# Reading a Helical Hairpin Against a VapC Toxin, Substitution by Substitution

The target is a type II toxin-antitoxin system VapC family toxin, shown here in a form that may be a single domain. The surface the binder covers is mostly greasy, with a polar rim. At its center lie the target's strand residues M31, F33, F67 and I69. To one side runs a helix carrying R60, W61, L63, A64 and N65, which leads into S66. L27 and K103 lie further out. A binder here needs hydrophobic side chains for the middle and polar or charged ones for the edge.

Target: MTVLVDSWCWIEYFIDGKAAAAIEKYLNEGMVFISVINLAEVYKFAILNKSEADADKMVRWMLANSFVIPVDATIALNAAKFNAKQKLGLGDSLIYESAKAHKLKLVTGDPGFKGMRDVEYLGR

The starting binder is a minibinder of 63 residues, two long helices joined by a short loop.

Starting binder: SLKKEIDQFEKQLAKKQKLLADLIKQSDDDPGDDEVKSHIKLARKSIAFTKKTIADLKRELAQ

Predicted starting complex, target first:
């Protein structure tokens, strides 16, 4: 099972929230991808809510348990086009287009993605 | 502890190396699958990062 796991899921996993068991299953049973945008978002969350030391540990754990998709020019331009046409922000558009470029299902609980093609929504 | 972190990352390295081997076999069986080739490239980069992290932690432990 190959998926891109959004920042919402990583944060949910680290705080042992209700979706954590579902996310752990992906981590154990498949190939998990992330975007460099997801690294930035989790790091920022951890800086604001914990400490730089904790942020470093969380990102190190993410990198050890995933495969990182860089943002190349094609992803960047496709995300800009998507962002211009939709209410989804640029960061979320970069994540979505990264998943699309690699034919991955995006796993998230961020309501901005709810109902979108090739998204598995774990939120309410 | 550094030793516990090193052990965890070595387990993840072995897992990633197994996945890479499976991807290479898939690519050999279907050479036209560009998606598998792309995933191989990402896996190689991820393995390289994990190896570097382990090496850095081992050097830190030895100090």
């Amino acid at each position: 099972m190959t998926v891109l796991v959004d920042s919402w899921c990583w944060i949910e996993y680290f705080i042992d929230g209700k979706a954590a068991a579902a996310i752990e299953k992906y981590l154990n049973e498949g190939m998990v991808f992330i975007s460099v945008i997801n690294l930035a978002e989790v790091y920022k969350f951890a800086i604001l809510n914990k400490s730089e030391a904790d942020a470093d540990k969380m990102v190190r754990w993410m990198l050890a348990n995933s495969f990182v998709i860089p943002v190349d020019a094609t992803i960047a331009l496709n995300a800009a086009k998507f962002n211009a046409k939709q209410k989804l922000g640029l960061g979320d558009s970069l994540i979505y287009e990264s998943a699309k470029a690699h034919k991955l299902k995006l796993v998230t609980g961020d309501p901005g993605f709810k109902g979108m093609r090739d998204v598995e929504y774990l939120g309410r | 502890s550094l030793k516990k972190e090193i052990d965890q990352f070595e387990k993840q390295l072995a897992k990633k190396q197994k996945l890479l081997a499976d991807l290479i076999k898939q690519s050999d069986d279907d050479p036209g699958d560009d998606e598998v080739k792309s995933h191989i490239k990402l896996a190689r980069k991820s393995i390289a990062f994990t190896k570097k992290t382990i090496a850095d932690l081992k050097r830190e432990l030895a100090q």

In helix 1, E5 forms a salt bridge with the target's R60, Q8 and F9 lie along the target helix, Q12 hydrogen-bonds to N65, and K15 and K16 reach backbone atoms. L19 covers M31 and F67. In helix 2, H39, L42, A43 and S46 sit over the strands, F49 meets L63, and T53 meets R60. Structures and outcomes alike are computed with a structure prediction model; no experiment has confirmed them. Each variant is compared with the reference, the best design so far.

## F9W + A43L + L57H

This variant changes three positions. F9, in helix 1, rests on the target's R60 and A64. A43, in helix 2, sits against F67, and L57, near the end of helix 2, only grazes R60. The substitutions bring a larger aromatic ring, a larger aliphatic chain and a polar ring.

Assessed with F9W + A43L + L57H, the binder is predicted to underperform the reference, which stays as it was. The new side chains have no reliably placed contacts, so the loss cannot be assigned to any one of them. Added bulk at 9 and 43 may be hard to fit.

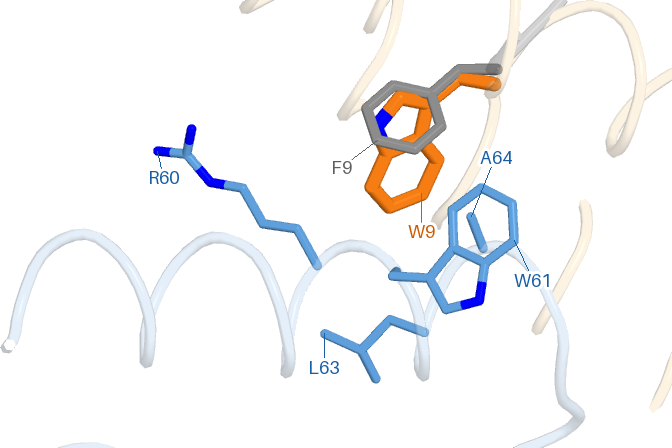
Close-up of F9W near the target's R60, W61, L63 and A64, with the old side chain gray, the new one orange and the target's residues blue. Here and below, any dashes link polar atoms that lie close in one sampled model; a bond that most other predictions lack is treated as absent in the text.

## F9L + Q12I + K15G

All three positions are in helix 1. F9 touches the target's R60 and A64, Q12 hydrogen-bonds to N65, and K15 hydrogen-bonds to the backbone of L27. Leucine, isoleucine and glycine replace them.

Adding F9L + Q12I + K15G to the binder should make binding weaker, by a plain margin, and the reference is kept. The new contacts are not modelled with confidence. Isoleucine and glycine cannot make the side-chain hydrogen bonds of Q12 and K15, which may contribute, but the three effects are not separated.

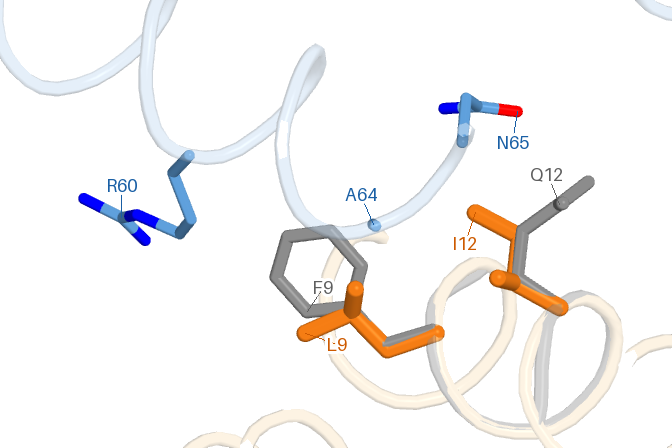
Close-up of F9L and Q12I, the variant laid onto the earlier design's pose, with the target's R60, A64 and N65.

## Q12N + K37D + L42R

Q12 again holds the target's N65. K37, in helix 2, has no steady contact with the target. L42, also in helix 2, is buried against F33 and I69. The variant shortens the first side chain, reverses the charge of the second and puts a positive charge at the third.

If Q12N + K37D + L42R is made, binding to the target is likely to be much poorer, and the reference does not change. The variant's interface is not reliably placed. A charged arginine among hydrophobic residues is a plausible cause, though this variant alone cannot show it.

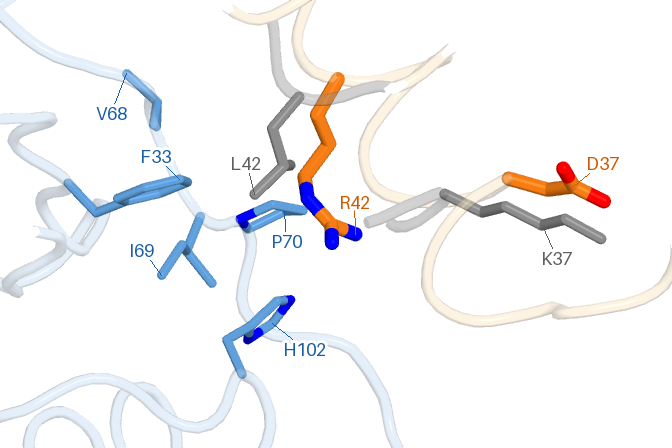
Close-up of L42R and K37D, with the target's F33, V68, I69, P70 and H102.

## L42R

Here a single residue changes. L42 lies against the target's F33 and I69, an aromatic and an aliphatic side chain, and arginine takes its place.

L42R probably impairs binding, and the predicted loss is large; the reference keeps its leucine. Arginine's contacts are not confidently modelled. The likely reason is that a charged side chain gains little from hydrophobic neighbors and pays a cost for leaving water. This one substitution is enough to produce a large predicted loss.

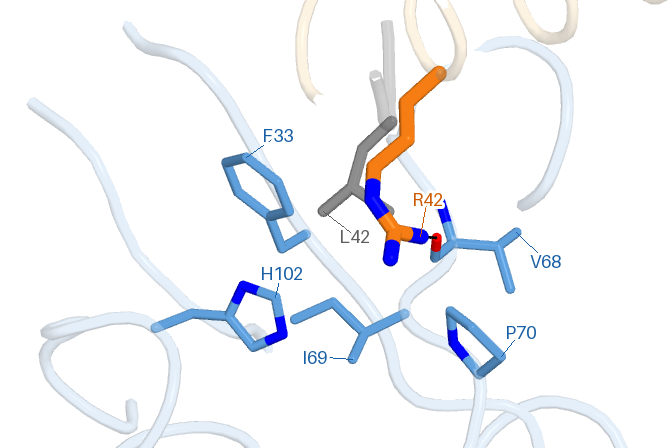
Close-up of L42R, with the target's F33, V68, I69, P70 and H102.

## E35T

E35 sits near the start of helix 2, against the target's K103. Threonine is shorter and has no charge, so any attraction between opposite charges is given up.

Binding to the target after E35T: much improved, tentatively. The variant becomes the new reference. T35 still touches K103, and L42 gains a contact with V68. Those contacts do not explain a gain of this size; they suggest only that a negative charge is not required beside K103.

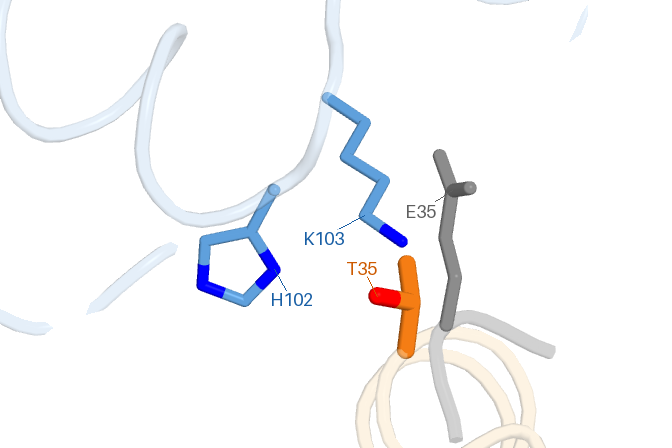
Close-up of E35T, with the target's H102 and K103.

## L19K

L19, in helix 1, covers the target's M31 and F67. Lysine is long and flexible, but it ends in a positive charge.

Assessed with L19K, the binder is predicted to underperform the reference, which is retained. K19 keeps M31 but loses F67. Nearby, K15 loses its hydrogen bond to the backbone of G30, and L23 loses M31. The probable reason is that a charged side chain suits this hydrophobic patch poorly.

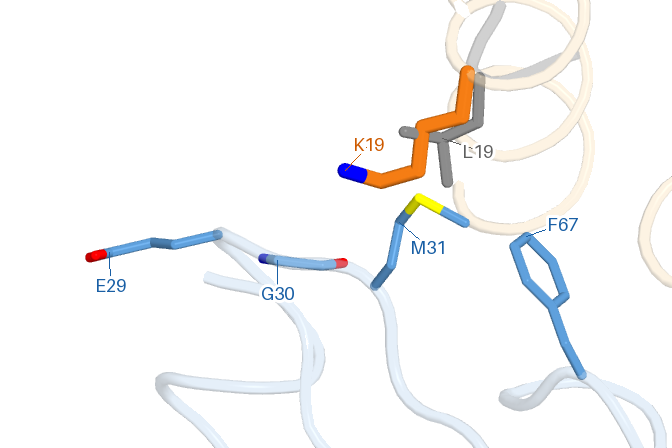
Close-up of L19K, with the target's E29, G30, M31 and F67.

## K16A

K16, in helix 1, hydrogen-bonds through its side chain to the backbone of the target's L63, A64 and S66, and it also lies against F67. Alanine cuts the side chain back to a single methyl group.

Adding K16A to the binder should make binding weaker, again by a plain margin, so the lysine stays. A16 has no steady contact with the target. Its side chain is probably too short to reach the surface, leaving the position idle.

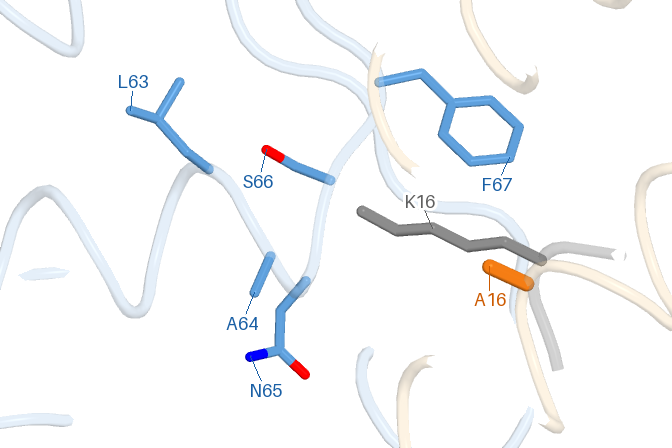
Close-up of K16A, with the target's L63, A64, N65, S66 and F67.

## F49Y

F49, in helix 2, touches the target's L63. Tyrosine keeps the aromatic ring and adds a hydroxyl group.

If F49Y is made, binding to the target is likely to be comparable, and the reference stands. Y49 touches both L63 and A64, while H39 picks up H102. The preserved ring probably explains why so little changes; the extra contacts bring no predicted benefit.

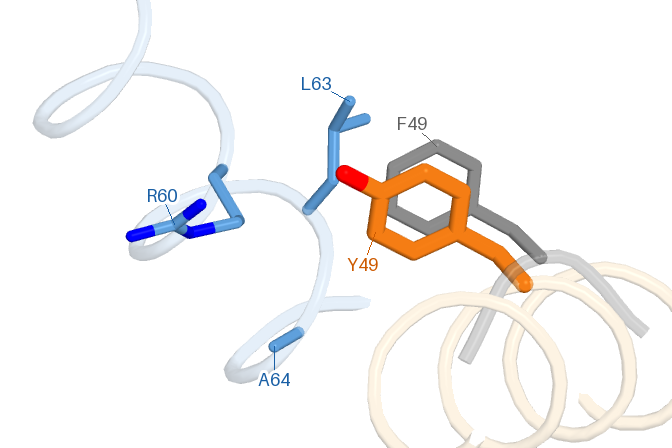
Close-up of F49Y, with the target's R60, L63 and A64.

## E5I + L23F + A43S

E5, near the start of helix 1, pairs its negative charge with the target's positive R60. L23, late in the same helix, meets M31, and A43 meets F67. Isoleucine, phenylalanine and serine replace them.

E5I + L23F + A43S probably impairs binding, with a large predicted loss, and none of the three is carried forward. I5 has no steady contact, F23 turns from M31 to F67, and S43 remains against F67. Loss of the salt bridge is a reasonable suspect, but the substitutions are not tested apart here.

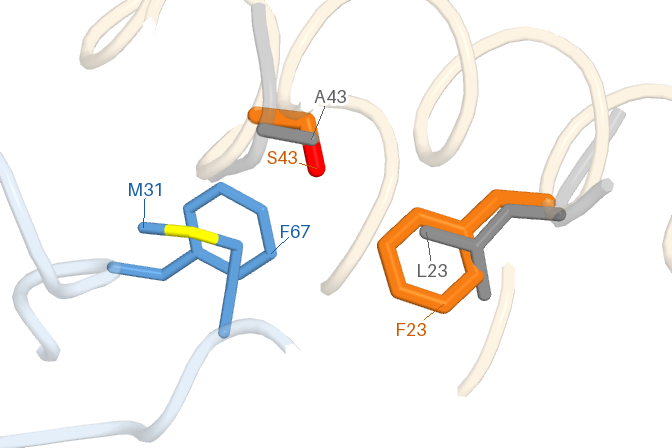
Close-up of L23F and A43S, with the target's M31 and F67.

## K37D + L42R + S46V

K37 still has no steady target contact. L42 now touches the target's F33, V68 and I69. S46, one helical turn further on, hydrogen-bonds to the backbone of S66 and rests on F67. Aspartate, arginine and valine come in together.

Binding to the target after K37D + L42R + S46V: greatly reduced, tentatively. The reference is unchanged. No new contact is reliably placed. L42R alone already carries a large predicted penalty, so it may account for much of this one; what the other two add is unknown.

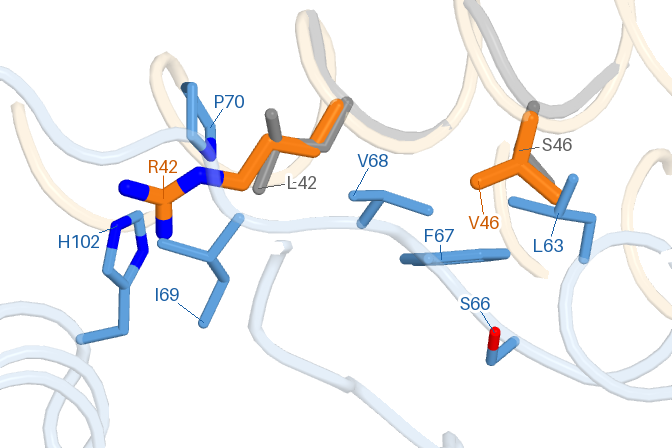
Close-up of L42R and S46V, the variant laid onto the earlier design's pose, with the target's L63, S66, F67, V68, I69, P70 and H102.

## F9L + Q12L + K16P

Three helix 1 positions change. F9 touches the target's R60, W61 and A64, Q12 hydrogen-bonds to N65, and K16 bonds to the backbone of L63, A64 and S66 while touching F67. Two leucines and a proline replace them, and proline usually disfavors the middle of a helix.

Assessed with F9L + Q12L + K16P, the binder is predicted to outperform the reference by a plain margin, and all three substitutions are carried forward. L9 and L12 touch R60, and P16 touches A64. K15 now hydrogen-bonds to N65 rather than to the backbone of G30, and L42 exchanges V68 for H102. With several polar contacts gone, the contact list does not explain the gain, and no single substitution can claim it.

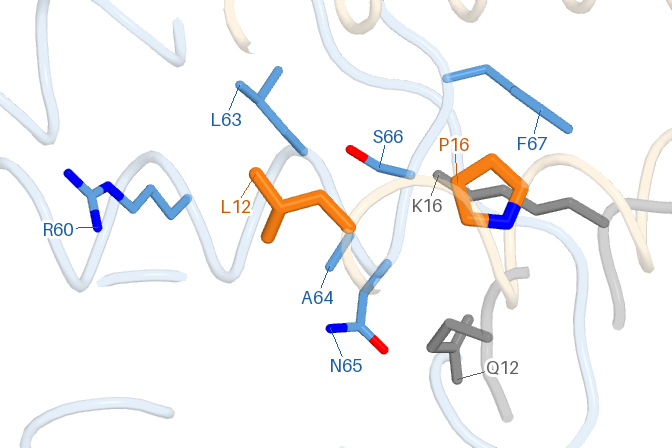
Close-up of K16P and Q12L, with the target's R60, L63, A64, N65, S66 and F67.

## L12Q + H39R + S46A

L12 touches the target's R60. H39, in helix 2, rests on F33 and hydrogen-bonds to the backbone of H102. S46 touches F67 and V68 and hydrogen-bonds to the backbone of V68. This variant returns glutamine to 12, puts arginine at 39 and removes the hydroxyl at 46.

Adding L12Q + H39R + S46A to the binder should make binding much weaker, so the reference remains. The new contacts are not confidently modelled. Alanine cannot replace serine's hydrogen bond, which may matter, but the three changes are entangled.

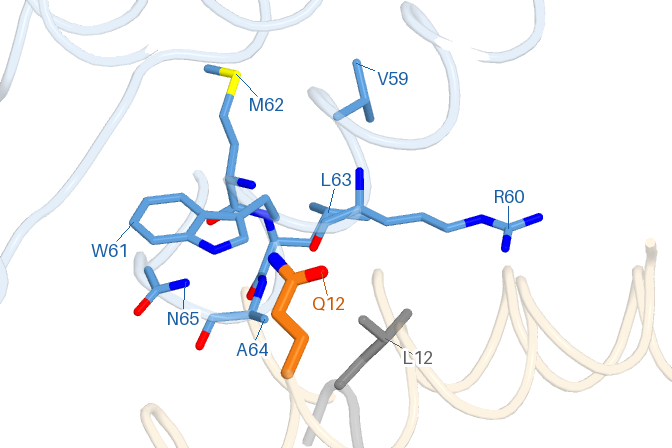
Close-up of L12Q, the variant laid onto the earlier design's pose, with the target's V59, R60, W61, M62, L63, A64 and N65.

## L12Q

Only position 12 changes, from a leucine touching the target's R60 to a glutamine.

If L12Q is made, binding to the target is likely to be comparable, and the reference keeps L12. Q12 touches A64 instead. K15 trades N65 for the backbone of G30, P16 moves from A64 to F67, and T35 meets K103. Position 12 probably tolerates either side chain because neighboring contacts can rearrange. The large loss in the previous variant therefore more likely involves H39R, S46A or the combination.

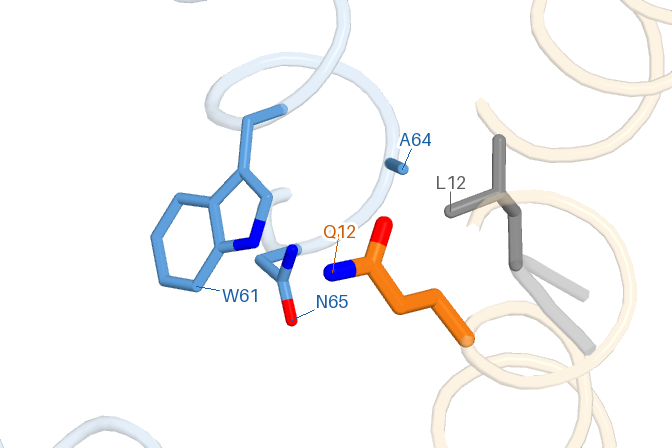
Close-up of L12Q, the old binder laid onto the new pose, with the target's W61, A64 and N65.

## H39Y

H39 touches the target's F33 and hydrogen-bonds to the backbone of H102. Tyrosine is larger but still aromatic.

H39Y probably makes no difference to binding, and histidine remains in the reference. Y39 spreads over T2, M31, F33 and L104, while the hydrogen bond to H102 is lost. The wider hydrophobic contact may roughly offset that loss.

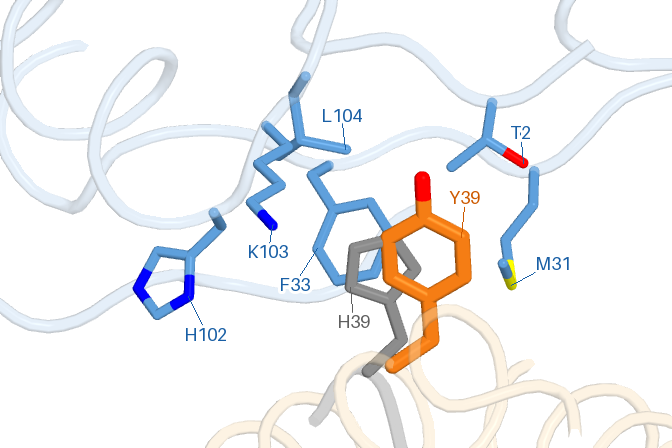
Close-up of H39Y, with the target's T2, M31, F33, H102, K103 and L104.

## A43V

A43 faces the target's F67 from the middle of helix 2. Valine adds two methyl groups.

Binding to the target after A43V: greatly reduced, tentatively. Alanine stays. V43 still touches F67, but around it L12 shifts from R60 to N65, and K15 gives up N65 for the backbone of G30. The added bulk probably fits badly in a tight space, even though the direct contact survives.

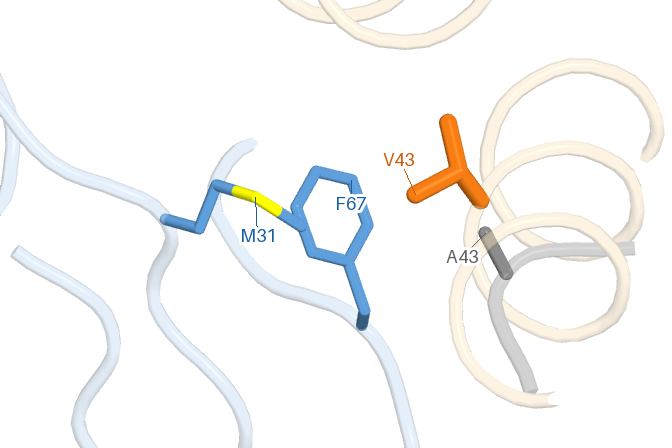
Close-up of A43V, with the target's M31 and F67.

## T50V

T50, in helix 2, makes only marginal contact with the target's L63. Valine has nearly the same size and shape, with a methyl group in place of the hydroxyl.

Assessed with T50V, the binder is predicted to outperform the reference by a plain margin and becomes the new one. V50 touches L63 and A64, L12 moves from R60 to A64, and K15 hydrogen-bonds to the backbone of N28 and G30 instead of to N65. A hydrophobic side chain probably suits L63 and A64 better than a hydroxyl does.

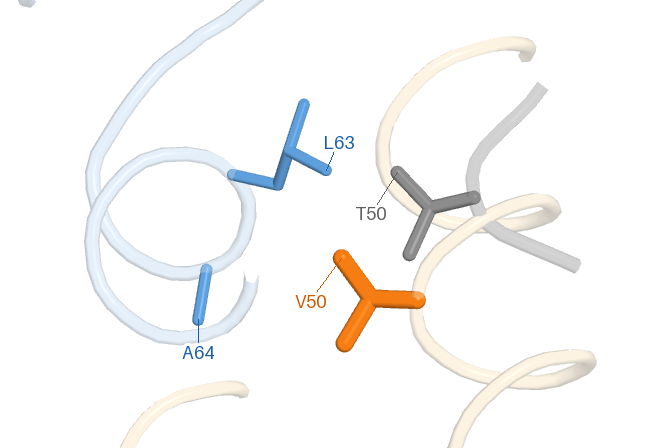
Close-up of T50V, with the target's L63 and A64.

## L19N

L19 covers the target's M31 and F67. Asparagine is smaller and polar, but uncharged.

Adding L19N to the binder should make binding no different, and the reference keeps leucine. N19 still touches both M31 and F67. L12 gains W61, and K15 touches N28 but loses the hydrogen bond to its backbone. Keeping both contacts without introducing a charge may explain why asparagine is tolerated where lysine is not.

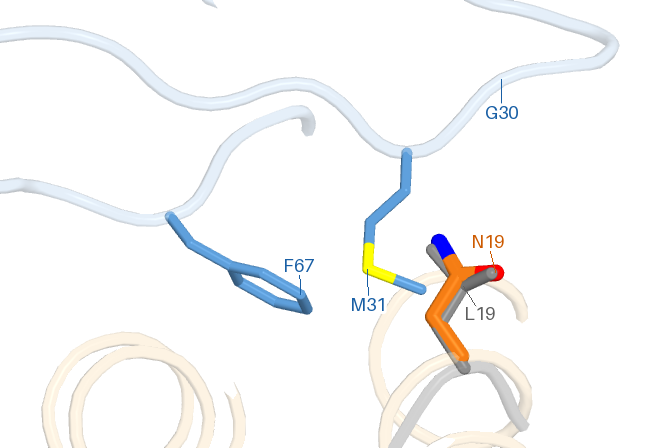
Close-up of L19N, with the target's G30, M31 and F67.

## The best design

The best design overall is the T50V variant. It differs from the starting binder by F9L, Q12L, K16P, E35T and T50V, and it is predicted to bind far better than the start.

Final binder: SLKKEIDQLEKLLAKPQKLLADLIKQSDDDPGDDTVKSHIKLARKSIAFVKKTIADLKRELAQ

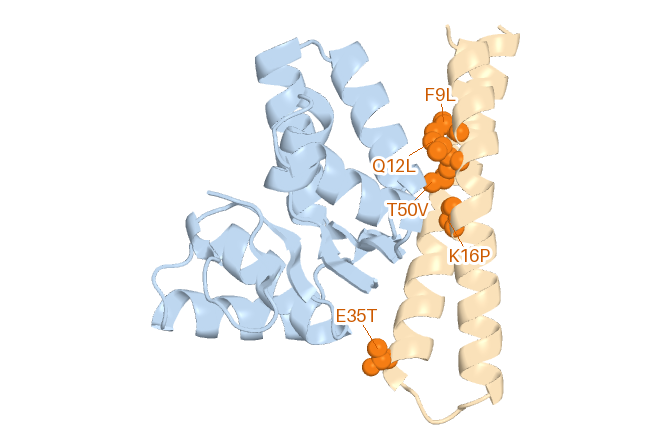
The whole final complex, with the target pale blue, the binder pale orange and the side chains that differ from the start shown as orange spheres.

## What this target wants from a binder

The predictions favor a hydrophobic core in helix 2. Position 42 calls for an aliphatic side chain against the target's F33 and I69, and arginine there is the clearest thing to avoid. Position 43 favors alanine against F67: valine alone is costly, while leucine and serine appear only in losing combinations. Position 50 favors valine over threonine beside L63 and A64.

Some positions are more forgiving. Position 49 accepts phenylalanine or tyrosine, position 39 histidine or tyrosine, and position 12 leucine or glutamine. Position 19 accepts leucine or asparagine over M31 and F67, but not lysine.

At the rim, threonine is strongly favored over glutamate at 35, for reasons the contacts leave open. At 16, alanine does worse than lysine, while proline is known only as part of a favorable trio. E5 facing R60, K15 reaching the backbone of L27, N28 and G30, and S46 bonding to the backbone of V68 all look worth keeping, but their replacements were tried only in combinations.

The predictions therefore favor matching hydrophobic side chains to the central strands, keeping charge away from them, and adding bulk cautiously where the helix lies close. A longer contact list is not a reliable guide: several variants gain contacts without any predicted gain in binding.